User: The target is a ribonuclease inhibitor-like protein from Megalobrama amblycephala: MSFNDLQDSGVKLLSDGLKSPNCQLEKLRLCGCKVTDIGCGYLASALRSNPSHLRELDLRGNNLGESGVKMLSDLLNDPNCTLNKFMYVEQ
The starting binder is a nanobody, numbered sequentially along its chain: EVQLVESGGGLVQPGGSLRLSCAASGRTGSTTEMGWYRQAPGKGRELVAGIDAGTGSTGYADSVKGRFTISRDNAKNTLYLQMNSLRPEDTAVYYCAFLIETGPGPKEQFVEYWGQGTLVTVSS

Modelled complex:
């Protein structure tokens, strides 16, 4: 699933959907969607607070900042998080 | 530790052609994908063309199919974009990007490196 020009506010709405107990999404692609560290925060919160099925996150083409990258990279080390693949642009 | 340097941009008339080059240096051995992106004023970056490093399979945005050709020279560690039949809407800063797999283990992290960009202006 990919969206163009979603921005951080759109990422918040998407993150609310990811928290749904019936969400079965395994792969999320938000390439070039003007996501910043703010959007990364929404995604990280969603992926920690719900038994998510999301396994792969592709955020290439966004300016996430070092803070945004760290928030999401840390999920790869979290044993309670299902995320096991993360793609981003070098900061 | 990967550096990408684009060249070949410039001013060209509609219908003209340009060839962009991207010279890569550093630790490029774990490259999984390579591609060209562009960013027009006031818009987000969009993928223009890509090559899968393992299979050599190419893909193109619909807006450039039949006009643009991506290619590589592995011996020179260089990626190319041949742009023919240029239109004013192709005006953008063009960036090359290499996707590099980092670290071993069961969790996969991929870092994409970008060049500084080369400006293409298509105007009469």
């Amino acid at each position: 699933m990919s969206f163009n020009d979603l921005q951080d506010s759109g990422v918040k709405l998407l993150s609310d959907g990811l928290k749904s107990p019936n969400c079965q999404l395994e792969k999320l692609r938000l390439c070039g969607c003007k996501v910043t560290d703010i959007g990364c925060g929404y995604l990280a919160s969603a992926l920690r607070s719900n038994p998510s099925h999301l396994r792969e996150l592709d955020l290439r083409g966004n300016n996430l900042g070092e803070s945004g990258v760290k928030m999401l990279s840390d999920l790869l080390n979290d044993p309670n998080c299902t995320l096991n693949k993360f793609m981003y642009v070098e900061q | 530790e990967v550096q990408l340097v684009e060249s070949g941009g410039g001013l060209v008339q509609p219908g003209g052609s340009l060839r962009l080059s991207c010279a890569a240096s550093g630790r490029t051995g774990s490259t999984t994908e390579m591609g060209w992106y562009r960013q027009a004023p006031g818009k987000g970056r969009e993928l223009v063309a890509g090559i899968d490093a393992g299979t050599g399979s190419t893909g193109y945005a619909d807006s450039v199919k039949g006009r643009f050709t991506i290619s590589r020279d592995n011996a020179k560690n260089t990626l190319y974009l041949q742009m023919n039949s240029l239109r004013p809407e192709d005006t953008a800063v063009y960036y090359c990007a290499f996707l590099i797999e980092t670290g071993p283990g069961p969790k996969e992290q991929f870092v994409e490196y970008w060049g500084q960009g080369t400006l293409v202006t298509v105007s009469s």

Expert: All structures and binding outcomes here come from computational prediction, with nothing measured.

User: Is binding to the target preserved in the L99Q variant?

Expert: No, predicted binding is reduced. L99, in the binder's CDR3 loop, only grazes the target's R60 and M87, and with glutamine the model finds no reliable pose. Such light contact explains little, though leucine may help support the loop. The starting design remains the reference, the best design so far.

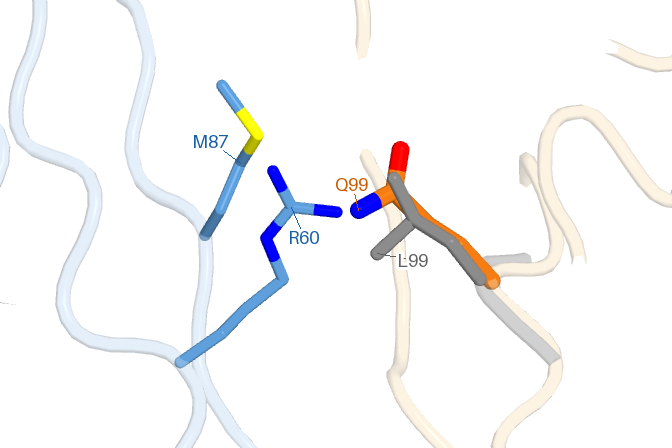
L99Q is laid onto the reference pose near R60 and M87, with the old side chain gray, the new one orange and target residues blue. The close-ups each come from a single predicted structure, whose polar contacts are dashed; the discussion ignores those that don't recur across predictions.

User: Would you expect Q109L to help this binder engage the target?

Expert: Yes, it should help. Q109, also in CDR3, rests against the target's L76 and Y88 and hydrogen-bonds to Y88. Leucine gives up that bond but keeps both neighbors and adds the target's S73 and F86. This largely hydrophobic patch between helix and strand probably suits a nonpolar side chain. The variant becomes the reference.

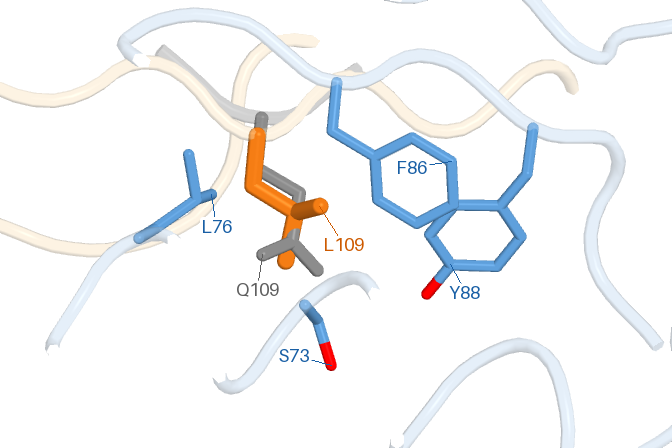
Q109L is shown with the target's S73, L76, F86 and Y88.

User: Does V111P weaken binding?

Expert: Yes, the prediction is much weaker, and the mutation is dropped. V111 lies against the target's Y88 and E90, between two binder residues that pair their backbones with the target's strand. Proline leaves no dependable pose, perhaps because its ring restricts the backbone and distorts that pairing.

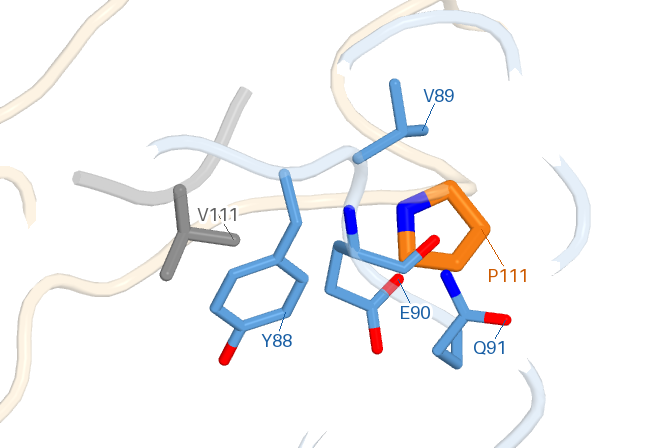
V111P is laid onto the reference pose beside the target's Y88, V89 and E90.

User: For binding to the target, is the variant with E101N and L109I an upgrade or a downgrade?

Expert: A predicted upgrade, and it becomes the reference. CDR3 position 101 has no lasting target contact before or after. I109 keeps the target's S73, L76 and Y88 but loses F86, and the binder's K107 loses a hydrogen bond to the target's L83 backbone. These contacts do not explain the gain, and neither mutation can be credited alone.

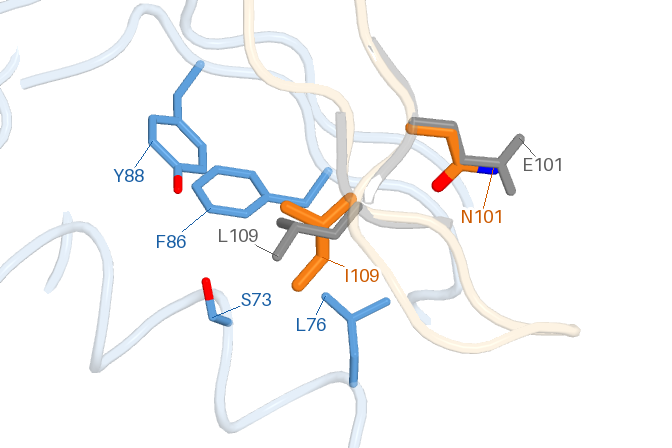
The L109I and E101N variant is shown with the target's S73, L76, F86 and Y88.

User: Do L99F and V111L disrupt the binder's association with the target?

Expert: Yes, modelled association is severely disrupted, so neither is kept. In the reference, L99 brushes the target's R60, while V111 meets Y88 and E90. The variant has no convincing placement. Both side chains grow, and leucine lacks the branching near the backbone that makes valine suit strands, but either mutation could be responsible.

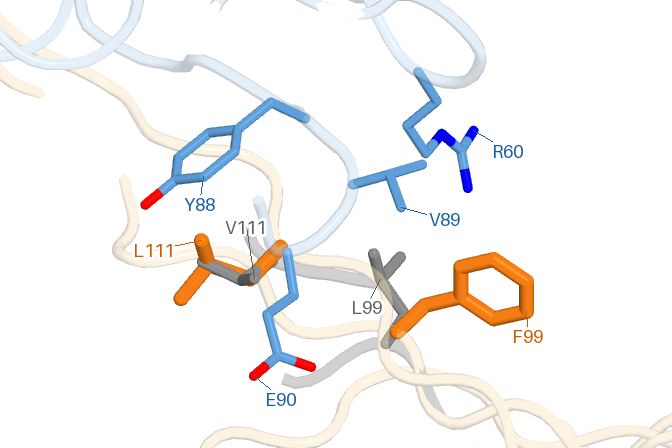
V111L and L99F are laid onto the reference pose near the target's R60, Y88 and E90.

User: In the computational model, do I109H and F110S tighten or loosen the complex?

Expert: They loosen it greatly, and the reference stands. H109 keeps isoleucine's contacts and adds a hydrogen bond to the target's Y88. At neighboring position 110, serine retains phenylalanine's backbone bonds to the target's F86 and Y88 and its contact with M87, but loses K85.

Elsewhere, the binder's E33 gains a salt bridge to the target's R60, and L99 settles against R60 and M87. Making two hydrophobic positions polar plausibly costs more than these additions return.

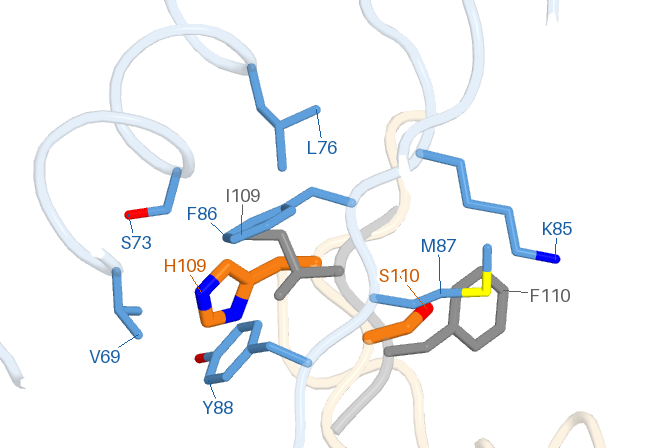
I109H and F110S are shown with the target's S73, L76, K85, F86, M87 and Y88.

User: Is binding preserved with F110L and Y113H?

Expert: No, it is sharply reduced in the prediction, and the pair is set aside. F110 covers the target's K85 and M87, and Y113, further along CDR3, leans on the target's E90. With both side chains smaller, no trustworthy pose emerges. Lost packing is a possible cause, but this step cannot say at which position.

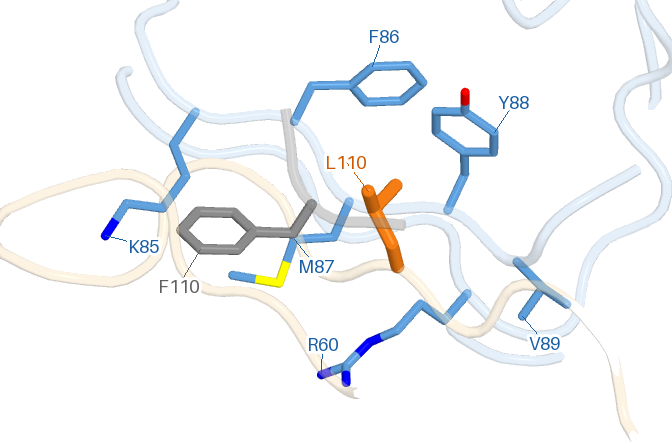
F110L is laid onto the reference pose beside the target's K85, F86, M87 and Y88.

User: Would you expect Y113Q to help the binder engage the target?

Expert: No, it should hinder engagement badly, so tyrosine stays. Its ring rests on the target's E90, whereas glutamine yields no settled pose. This single mutation suggests that the broad aromatic side chain matters, either against E90 or in shaping the loop. It also makes Y113H a suspect in the previous step.

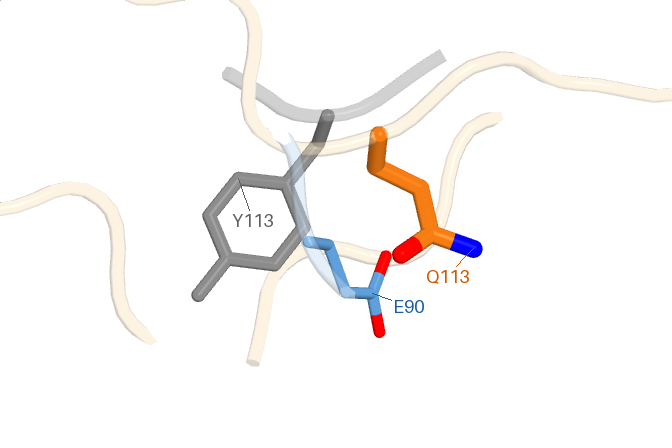
Y113Q is laid onto the reference pose next to the target's E90.

User: Do L99Y and E112P weaken binding?

Expert: Yes, computed binding falls steeply, and both are discarded. L99 only skims the target's R60. The binder's E112, however, forms a salt bridge with R60, touches V89, and pairs its backbone with Y88 and E90. The variant cannot be placed reliably. Proline removes both the charge and a backbone hydrogen-bond donor, a likely problem, although L99Y may contribute.

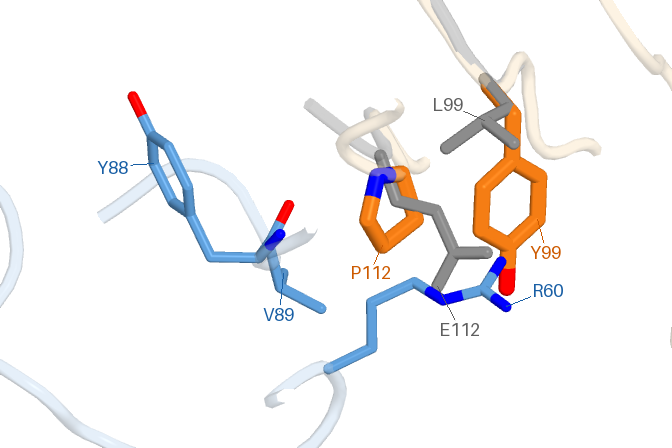
E112P and L99Y are laid onto the reference pose near the target's R60, Y88 and V89.

User: Is the variant with P106F and K107F an upgrade or a downgrade?

Expert: A large predicted downgrade, leaving the reference unchanged. CDR3 position 106 makes no steady target contact with either residue. K107 lies along the target's L76 and N84 and hydrogen-bonds to the L76 backbone. F107 keeps that packing and adds N77, but loses the bond.

The binder's I109 also loses the target's S73 and Y88. Removing lysine's anchor or proline's stiffness may unseat this stretch.

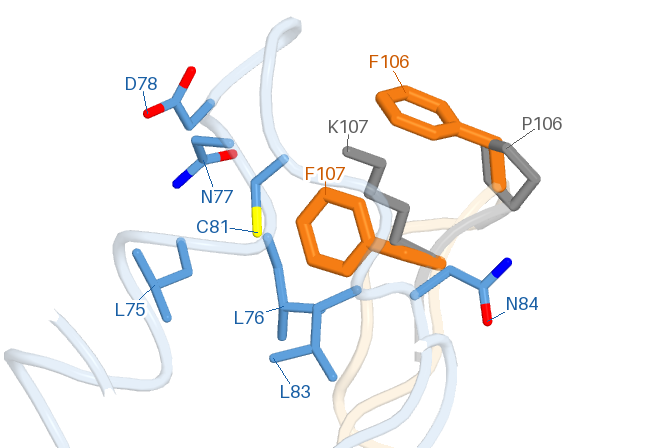
K107F and P106F are shown with the target's L76, N77 and N84.

User: Do F110Y and E112G disrupt association with the target?

Expert: Yes, predicted association is heavily disrupted, and neither carries forward. The binder's F110 and E112 both pair with the target's backbone, and the variant has no credible pose. Tyrosine adds a hydroxyl to the ring that covers the target's M87, while glycine removes the salt bridge partner of R60 and adds flexibility. Their effects cannot be separated here.

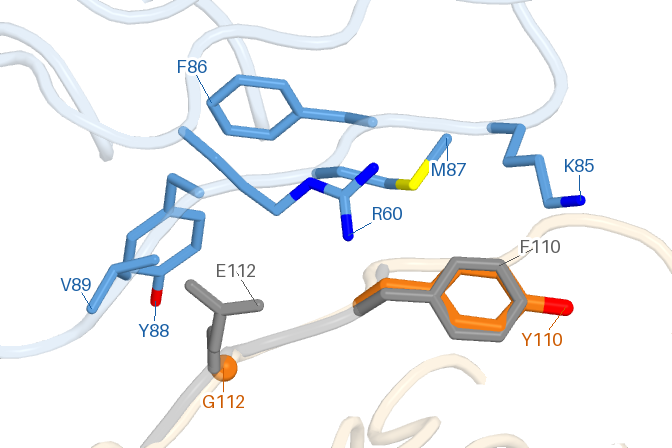
F110Y and E112G are shown with the target's R60, K85, M87 and V89.

User: In the model, do V111F and E112G tighten or loosen the complex?

Expert: They loosen it considerably, so the reference holds. V111 normally meets the target's Y88 and E90, and E112 reaches R60, but this variant finds no clear position. A bulky ring beside a flexible glycine may unsettle the strand pairing. E112G is common to this step and the previous one, which suggests a role without isolating it.

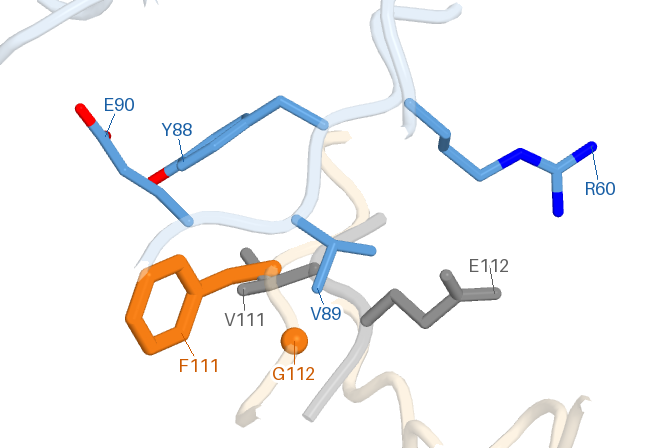
E112G and V111F are shown with the target's R60, Y88, V89 and E90.

User: Is binding preserved when V111P is made in the current reference?

Expert: No, predicted binding is again greatly reduced, and valine stays. Its packing against the target's Y88 and E90 gives way to an uncertain pose. Having N101 and I109 in the binder does not rescue proline, consistent with a local need for an extended backbone.

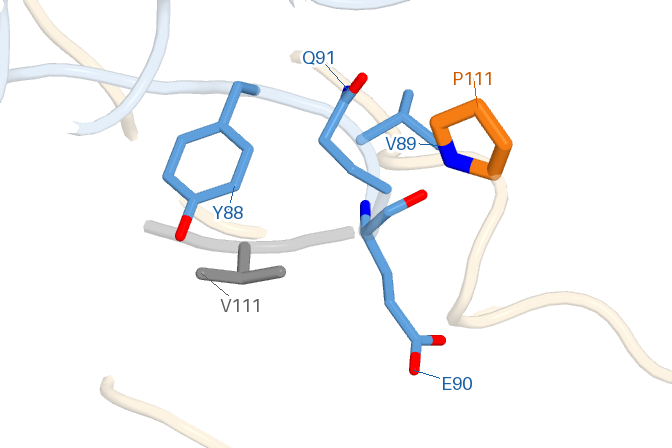
V111P is laid onto the current reference pose beside the target's Y88, V89 and E90.

User: Would you expect K107L and E108Y to help engagement?

Expert: No, they should hinder it strongly, and both are dropped. K107 hydrogen-bonds to the target's L76 backbone. The binder's E108 pairs its backbone with the target's N84 and F86 and forms a salt bridge with K85. No firm pose survives the change. Leucine cannot supply lysine's side-chain bond, and tyrosine cannot match glutamate's charge, so either loss could matter.

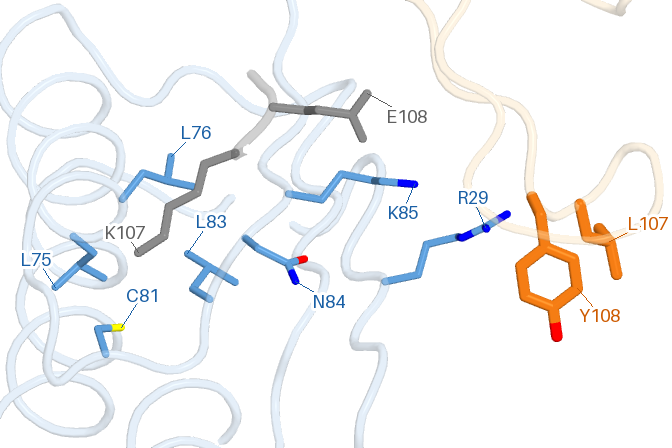
E108Y and K107L are laid onto the reference pose near the target's L76, N84 and K85.

User: Do K107Y and F110Y weaken binding?

Expert: Yes, by a wide margin in the model, so neither is adopted. Y107 still touches the target's L76 and N84 but lacks lysine's bond to the L76 backbone. Y110 reproduces phenylalanine's contacts, while the binder's I109 loses the target's S73. The missing bond echoes K107F and is a reasonable suspect, though the added hydroxyl at 110 may also cost something.

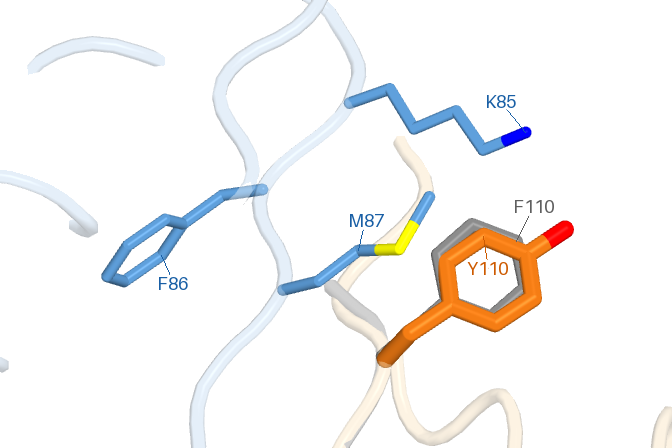
F110Y is shown with the target's K85, F86 and M87.

User: Is the variant with F110W and Y113S an upgrade or a downgrade?

Expert: A major downgrade in predicted binding, and the reference stays. W110 retains the packing on the target's K85 and M87 and the backbone bonds to F86 and Y88. S113 hardly reaches the target's E90, where tyrosine rested, and the binder shifts position. Losing that ring fits the Y113Q result, but tryptophan's bulk could also play a part.

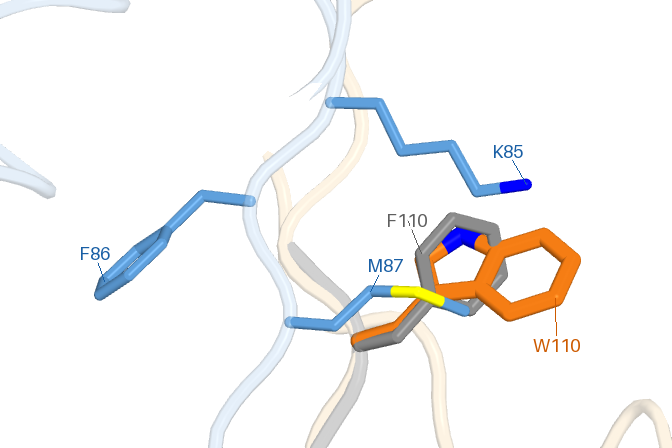
F110W is shown with the target's K85, F86 and M87.

User: Do I109L and F110L disrupt association with the target?

Expert: No, predicted association is promoted, and this becomes the reference. L109 regains the target's F86 while keeping S73, L76 and Y88. L110 preserves phenylalanine's packing on the target's K85 and M87 and its backbone bonds, so an aromatic ring appears unnecessary there. That casts more suspicion on Y113H in the earlier pairing with F110L, although the present gain belongs to both mutations together.

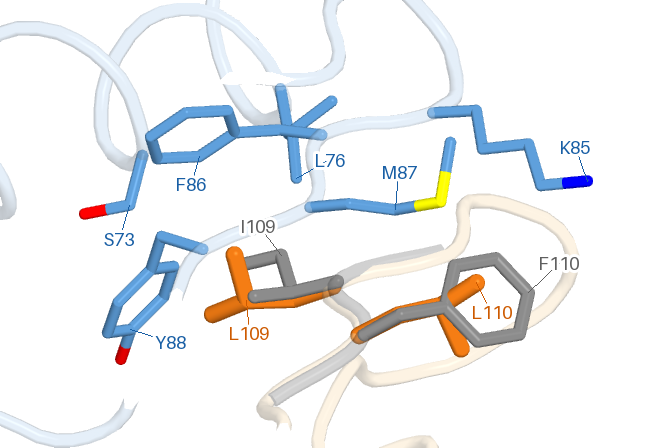
F110L and I109L are shown with the target's S73, L76, K85, F86, M87 and Y88.

User: Which design is best overall, and what does this target want from a binder?

Expert: The best carries E101N, Q109L and F110L: EVQLVESGGGLVQPGGSLRLSCAASGRTGSTTEMGWYRQAPGKGRELVAGIDAGTGSTGYADSVKGRFTISRDNAKNTLYLQMNSLRPEDTAVYYCAFLINTGPGPKELLVEYWGQGTLVTVSS

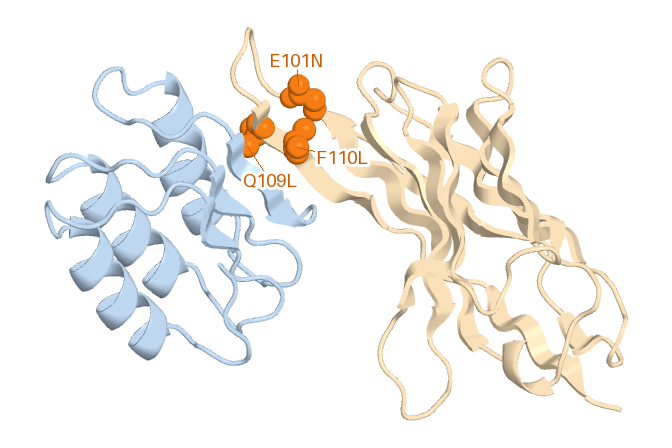
The final complex shows the target in pale blue, the binder in pale orange and the side chains that differ from the start as orange spheres.

Its predicted binding is far better than the starting design's, though the modelled interface is only moderately certain and leaves the binder's E1 near the like-charged target E90.

The predictions favor an extended CDR3, with positions 107 to 113 carrying the interface and the backbones of 108, 110 and 112 pairing along the target's N84 to E90. They favor leucine or isoleucine at 109 for the patch around the target's L76 and Y88, a nonpolar residue such as leucine at 110 over K85 and M87, valine at 111 and tyrosine at 113.

Around that core, they favor lysine at 107 to reach the target's L76 backbone, and glutamates at 108 and 112 facing K85 and R60, although those three positions change only in paired mutations.

The clearest things to avoid are proline at 111 and glutamine at 99 or 113. With less certainty, the predictions also disfavor proline or glycine at 112, aromatic residues at 107, and making 109 and 110 polar together, even when that adds a hydrogen bond.